Mutating a minibinder against a wild wheat glucosidase

The target is 4-hydroxy-7-methoxy-3-oxo-3,4-dihydro-2H-1,4-benzoxazin-2-yl glucoside beta-D-glucosidase from Triticum urartu, possibly just one domain of it.

Target sequence: MADKSTGDVAADGYHKYKDDVNLMADTNLEAYRLSISWSRLIPYGRGAVNPKGLEYYNNLIDELVQRGIQVHIMLLQLDFPQVLEDEYGGWLSPRIVEDFTAFADICFREFGDRVTHWTMIDEPNIGAIGSYDTGLIAPGHCSDPFGVTKCSVGDSTVEPYIAVHNMLLAHASAARLYREKYQ

Starting binder, 63 residues: REIYFMFLKILLKNVKSKEEAKKIFDGLIEDVKKILDEDNEEDLEEIEEIEEVFEELLAQMDN

The two are predicted to dock like this:
């Protein structure tokens, strides 16, 4: 496996997002939608914020705003901390609602002064089906005959249902938080 | 509005009757009401939006 040092990755990422923002400005893009990686910002799922992750997103957001591009943020697309999956089963547990809400709180606090639109959870159809029905996306749960591959764990008749139930609750909780503290 | 449509569409994907759909939704909305406060005007509006989306999807099951 190729070893990419932290310095090399950071330098590459810094130049890459500036190039991307320049292209956006050159094509007269008025708004850009980005996702925040939960695990990059809060590696252990809850508690300590990774300062390099915070710095990266702040720098990207500041560059977009400086170029006059509206920033739209989605809090969850496909990324999810493995540690929470290991601890309580991730989206299959109602415990994730509180942890997602705490993640949202940090994002609203740190970036909200520069963000014009928030999406709490994006593309739940792809995430729930991929993760718990077909098994193609982490954590890779599925059961016969519904899986695309053979999975060692999962129940495709129940788990996508539980995950979407909890995702809707997490969305509602984060939306309420936004209205109470940041609106 | 759009996001609740997507959530509920997945939740009801394999449901074959309106009666089963209502049972599933009743369980969901009960949990939503533990998070959102019906006495708060903005929370109530969100609860009503979720309910409205459900009714729209329920009506689509007849096609």
């Amino acid at each position: 496996m190729a070893d990419k040092s932290t310095g090399d990755v950071a330098a590459d990422g810094y130049h890459k997002y500036k190039d991307d923002v320049n292209l956006m400005a050159d094509t007269n893009l008025e708004a850009y939608r980005l996702s925040i990686s939960w695990s990059r910002l809060i590696p252990y799922g809850r508690g300590a914020v990774n300062p390099k992750g915070l710095e990266y997103y702040n720098n990207l957001i500041d560059e977009l705003v400086q170029r006059g591009i509206q920033v739209h943020i989605m809090l969850l697309q496909l990324d999810f901390p493995q540690v929470l999956e290991d601890e309580y089963g991730g989206w299959l547990s109602p415990r994730i609602v509180e942890d997602f809400t705490a993640f949202a709180d940090i994002c609203f606090r740190e970036f909200g002064d520069r963000v014009t639109h928030w999406t709490m959870i994006d593309e739940p159809n792809i995430g729930a089906i991929g993760s718990y029905d077909t098994g193609l996306i982490a954590p890779g749960h599925c059961s016969d005959p519904f899986g695309v591959t053979k999975c060692s764990v999962g129940d495709s008749t129940v788990e996508p249902y539980i995950a979407v139930h909890n995702m809707l609750l997490a969305h509602a909780s984060a939306a309420r938080l936004y209205r109470e503290k940041y609106q | 509005r759009e996001i609740y449509f997507m959530f509920l569409k997945i939740l009801l994907k394999n449901v074959k009757s309106k009666e089963e759909a209502k049972k599933i939704f009743d369980g969901l909305i009960e949990d939503v009401k533990k998070i959102l406060d019906e006495d708060n005007e903005e929370d109530l509006e969100e609860i009503e939006e979720i309910e409205e989306v459900f009714e729209e999807l329920l009506a689509q099951m007849d096609n």

The site is mostly helical, running along the target's Tyr161 to Arg179 and taking in Pro124 to Asp133 and nearby loops. Every structure and binding outcome here is a computational prediction, not a measurement. Each candidate mutates the reference, the best design so far, and is compared with it. Mutated residues are always the binder's, and the residues they touch are the target's.

1. What do L8I, N14R and E42D do together? Leu8 grazes Leu168, loop residue Asn14 has no stable partner, and Glu42 rests against Arg179. The candidate is more likely to bind, by the model, and becomes the reference with all three mutations. Ile8 and Asp42 keep the old contacts, while Arg14 forms a salt bridge with Asp133, hydrogen-bonds to the Ser156 backbone and lies against Phe146 and Tyr161. Its reach and charge plausibly help, though it is not tested alone.

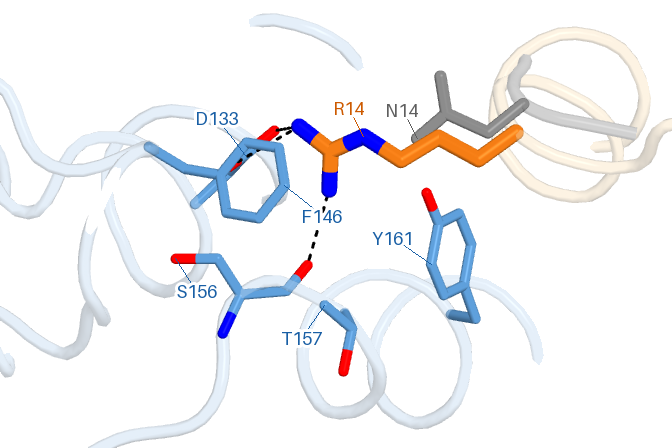
N14R near the target's Asp133, Phe146, Ser156 and Tyr161, with the old side chain gray, the new one orange and target residues blue. Dashes in these pictures mark polar contacts in a single prediction; the description keeps to bonds found in a majority of the models.

2. How do I10A and L11Y fare in the first helix? Ile10 touches Pro124, Asn125 and Val164, and Leu11 meets Tyr161. The pair is predicted to be deleterious. Tyr11 adds hydrogen bonds to Tyr161 and His165, but Ala10 reaches only Asn125. The lost nonpolar packing may outweigh the new bonds.

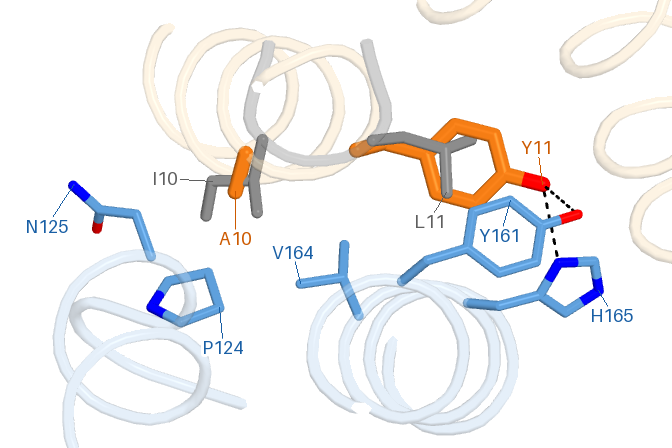
L11Y and I10A beside the target's Pro124, Asn125, Tyr161, Val164 and His165.

3. What comes of F7M, R14L and L36I? Phe7 nestles among Ile121, Pro124, Val164, Met167, Leu168 and His171; Arg14 pairs with Asp133; Leu36 touches Ala172 and Arg176. The combination is predicted to be very harmful. The model cannot place the binder reliably, so losing the ring and the charge is only a suspected cause.

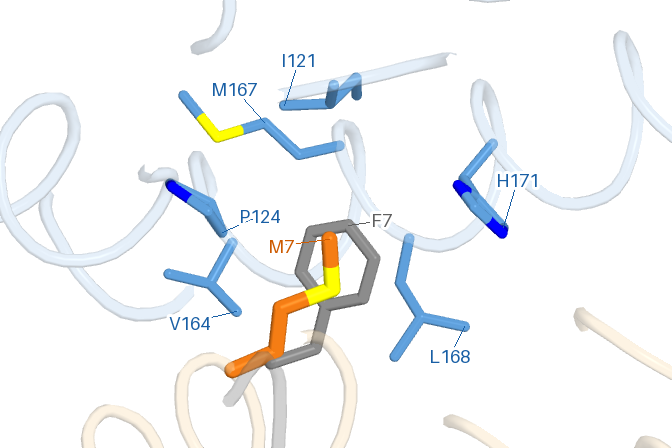
F7M among the target's Ile121, Pro124, Val164, Met167, Leu168 and His171.

4. What about M6H with V32F? Met6 lies against Pro124, and Val32, in the second helix, against Leu169. By the model, this candidate is much less likely to bind. Phe32 spreads over Leu168, Leu169 and Ala172, but His6 only brushes Pro124 and Asn125, and the binder's Phe7 loses Ile121 and His171. Added bulk may unseat the first helix.

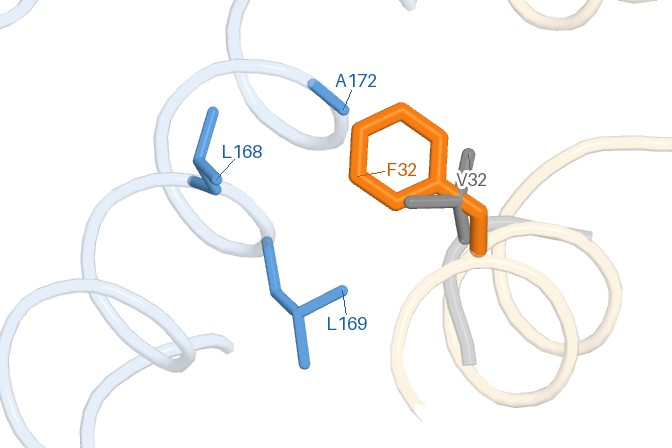
V32F beside the target's Leu168, Leu169 and Ala172.

5. How does the site respond to F7Y, L28F and D31R? Phe7 occupies its largely nonpolar pocket, Leu28 touches His165 and Leu168, and Asp31 hydrogen-bonds to His165. The set is predicted to be strongly deleterious, and no dependable complex emerges. All three side chains grow, so crowding is one possibility.

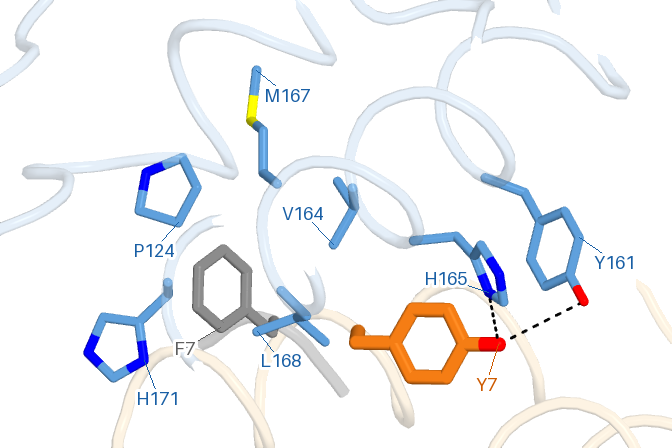
F7Y with the target's Pro124, Val164, Met167, Leu168 and His171.

6. What follows from Y4F, K13R and R14Y? Tyr4 touches Leu168 and hydrogen-bonds to His171, while Lys13 and Arg14 both form salt bridges with Asp133. Together the mutations are predicted to be harmful. Phe4 touches the same residues without the hydrogen bond, and Arg13 keeps its bridge. Tyr14 meets Phe146 and Thr157 but offers Asp133 only a hydrogen bond, probably a poor substitute for a charge pair.

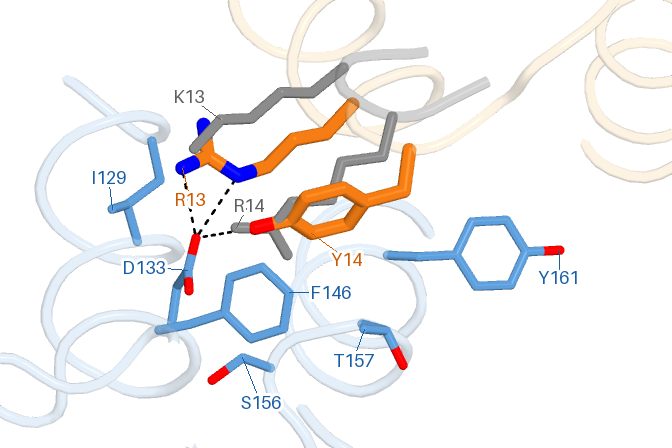
R14Y and K13R near the target's Asp133, Phe146, Ser156, Thr157 and Tyr161.

7. Where do I10W and L11N lead? Ile10 sits against Pro124, Asn125 and Val164, and Leu11 against Tyr161. Binding becomes far less likely, by the model, which finds no convincing arrangement. Tryptophan may be too large here, and asparagine too polar.

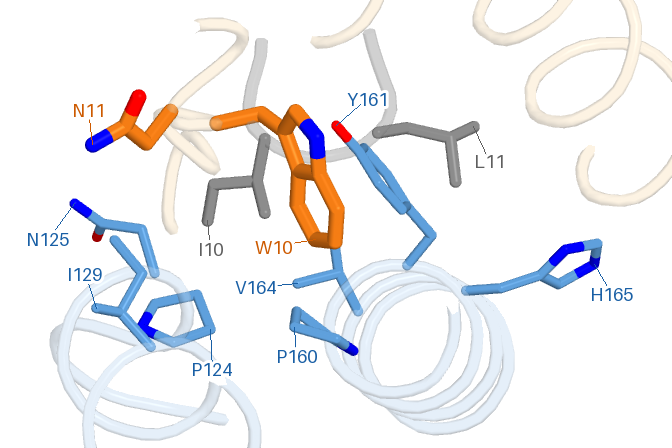
I10W and L11N by the target's Pro124, Asn125, Tyr161 and Val164.

8. What is the effect of R14H, L28T and V32Y? Arg14 bridges to Asp133, Leu28 covers His165 and Leu168, and Val32 meets Leu169. The trio is predicted to be highly deleterious, leaving the binder's position uncertain. Histidine is shorter than arginine and mostly uncharged, and the other two mutations put hydroxyls on a nonpolar face; any could contribute.

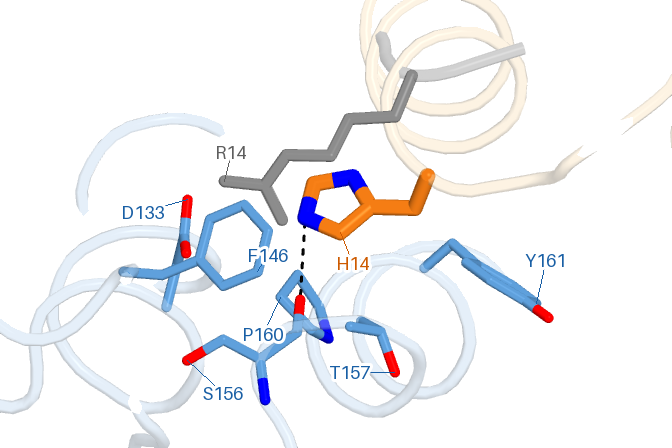
R14H near the target's Asp133, Phe146, Ser156 and Tyr161.

9. What happens with D31L and D43S? Asp31 hydrogen-bonds to His165 and touches Leu169, while Asp43, in the third helix, forms salt bridges with Arg176 and Arg179. The predicted effect is severely harmful. There is no trustworthy structure to inspect, but leucine cannot supply that hydrogen bond, nor serine those bridges.

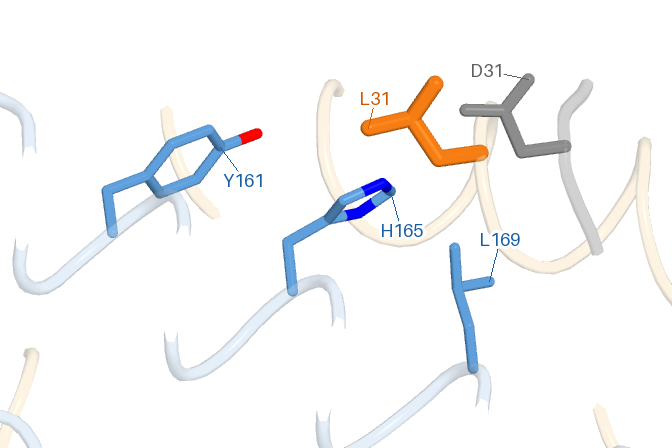
D31L beside the target's Tyr161, His165 and Leu169.

10. How do R14E and L36E affect the loops? Arg14 pairs with Asp133, and Leu36 rests on Ala172 and Arg176. This candidate is much less likely to bind, by the model, and has no settled placement. Glu14 would presumably repel Asp133, while Glu36 gives up a nonpolar side chain.

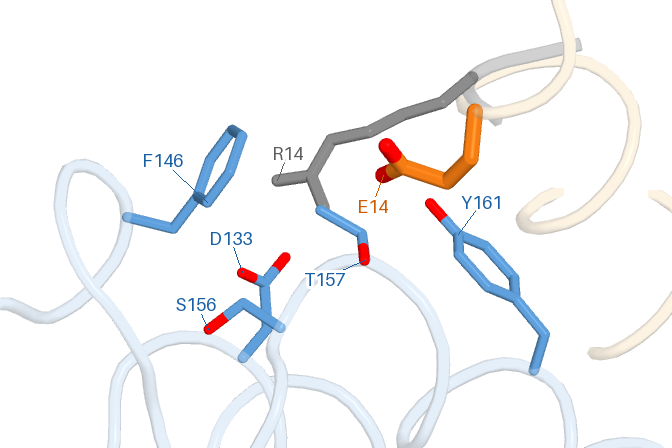
R14E, laid onto the earlier design's pose, near the target's Asp133, Phe146 and Tyr161.

11. What do L28N and E46Q bring? Leu28 contacts His165 and Leu168, and Glu46 forms a salt bridge with Arg179. They are predicted to be strongly deleterious. Asn28 hydrogen-bonds to His165 but leaves Leu168, and Gln46 merely skims Ala175. The new bond seemingly cannot repay the lost packing and charge pair.

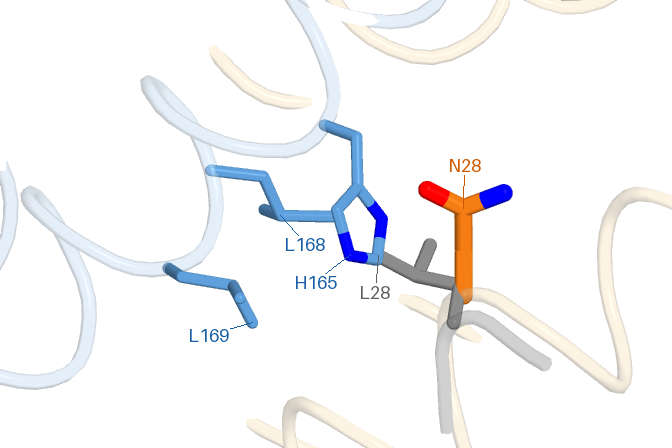
L28N beside the target's His165, Leu168 and Leu169.

12. What results from K13I, D43E and E46K? All three original residues form salt bridges: Lys13 with Asp133, Asp43 with Arg176 and Arg179, and Glu46 with Arg179. The change is predicted to be very harmful, and the model settles on no clear complex. Ile13 has no charge, and Lys46 may repel Arg179.

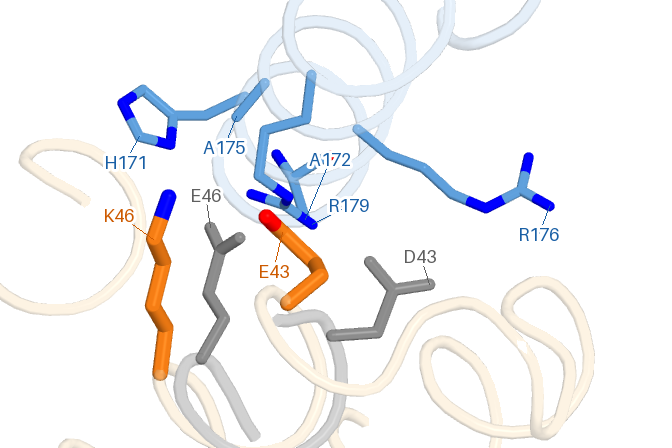
D43E and E46K, laid onto the earlier design's pose, near the target's Arg176 and Arg179.

13. What about I3E, K13A and E46I? Ile3 touches Pro124 and His171, while Lys13 and Glu46 pair with Asp133 and Arg179, respectively. The model makes binding far less likely and gives no credible placement. Removing charge pairs at both ends of the site could be responsible, as could charging position 3.

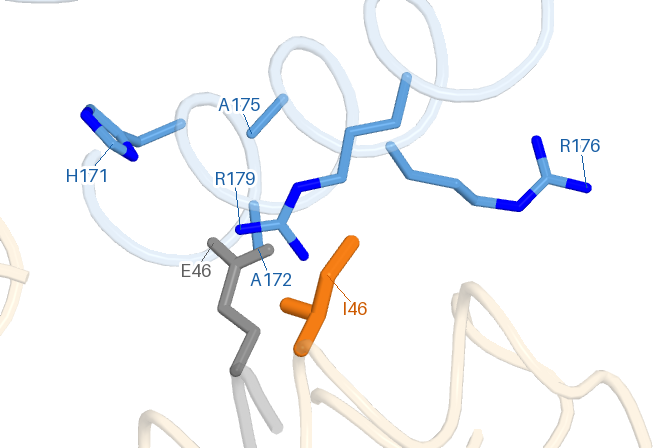
E46I near the target's Ala175, Arg176 and Arg179.

14. How does L28N fare alongside M6N? Leu28 lies on His165 and Leu168, and Met6 on Pro124. This pairing is predicted to be highly deleterious. Asn6 touches Pro124 and Asn125, while Asn28 again bonds to His165 and loses Leu168. That recurring loss suggests leucine's packing matters, though neither candidate isolates it.

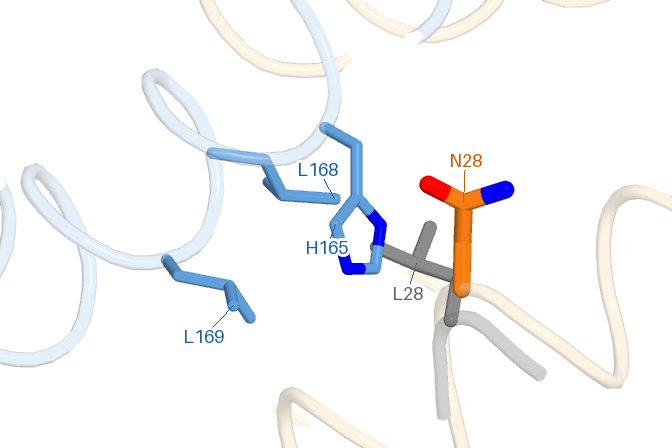
L28N with the target's His165, Leu168 and Leu169.

15. What do Y4K, F7R and I50V produce? Tyr4 touches Leu168 and His171, Phe7 fills its pocket, and Ile50 grazes Leu168. The candidate is much less likely to bind, by the model. The binder shifts: Arg7 forms a salt bridge with Glu123 and a backbone hydrogen bond with Asn125, Lys4 makes only glancing contacts, and Val50 still grazes Leu168. Charged side chains probably cannot seat the helix as the rings do.

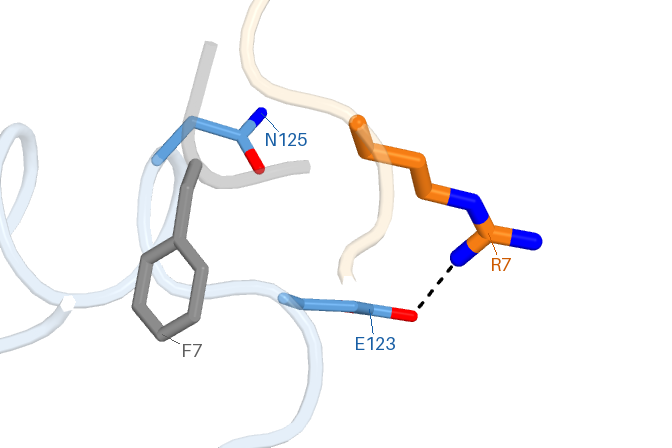
F7R near the target's Glu123 and Asn125, with the old binder laid onto the new pose.

16. What is the effect of E30K and V53A? Neither Glu30, in the second helix, nor Val53, in the third, has a lasting target contact. The pair is predicted to be helpful, and both mutations enter the reference. The new residues also stay clear of the target, so contacts do not explain the gain.

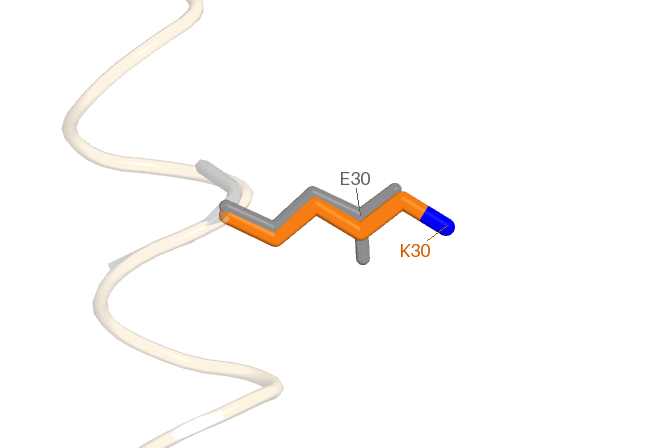
E30K, with no target residue close enough to draw.

17. How do E2N and E51K fare? Glu2, near the chain's start, and Glu51, in the third helix, both lack steady target partners. The mutations are predicted to be beneficial and are kept. Neither gains a contact, and the binder's Ile3 and Ile10 even lose Pro124. Reducing the binder's excess negative charge might help, but that is conjecture.

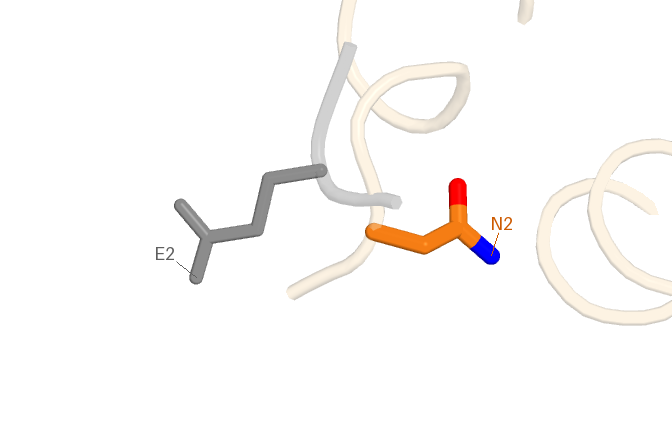
E2N, with no target residue close enough to draw.

Candidate 17 is the best overall, carrying E2N, L8I, N14R, E30K, E42D, E51K and V53A. By the model, it is far more likely to bind than the starting design, and its interface is confidently predicted.

Final sequence: RNIYFMFIKILLKRVKSKEEAKKIFDGLIKDVKKILDEDNEDDLEEIEEIKEAFEELLAQMDN

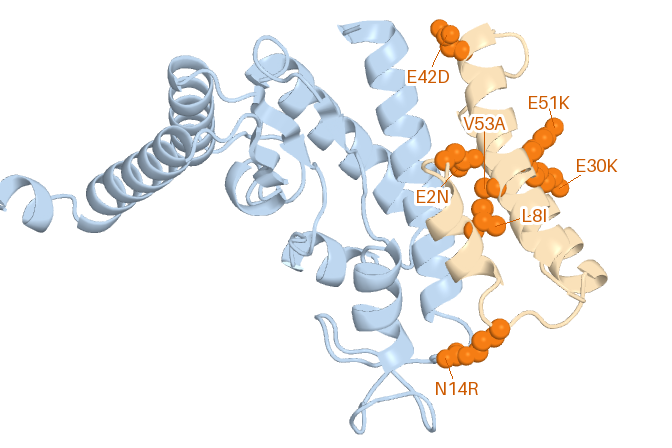
The final complex, with the target pale blue, the binder pale orange and side chains that differ from the start as orange spheres.

What, then, does this target want? The predictions favor a nonpolar center on the binder: Phe7 in the pocket between the target's Pro124 and Leu168, supported by Tyr4, Met6, Ile10 and Leu11, with Leu28, Val32, Ile35 and Leu36 along the target's helix. They also favor a hydrogen-bonding Asp31 opposite the target's His165, and matched charges at both ends: Lys13 and Arg14 toward the target's Asp133, and Asp43 and Glu46 toward its Arg176 and Arg179.

They disfavor enlarging or shrinking the central side chains, making them polar, and removing or reversing the paired charges. Fewer glutamates away from the interface may help. Because every candidate combines mutations, each preference for a single position remains an inference.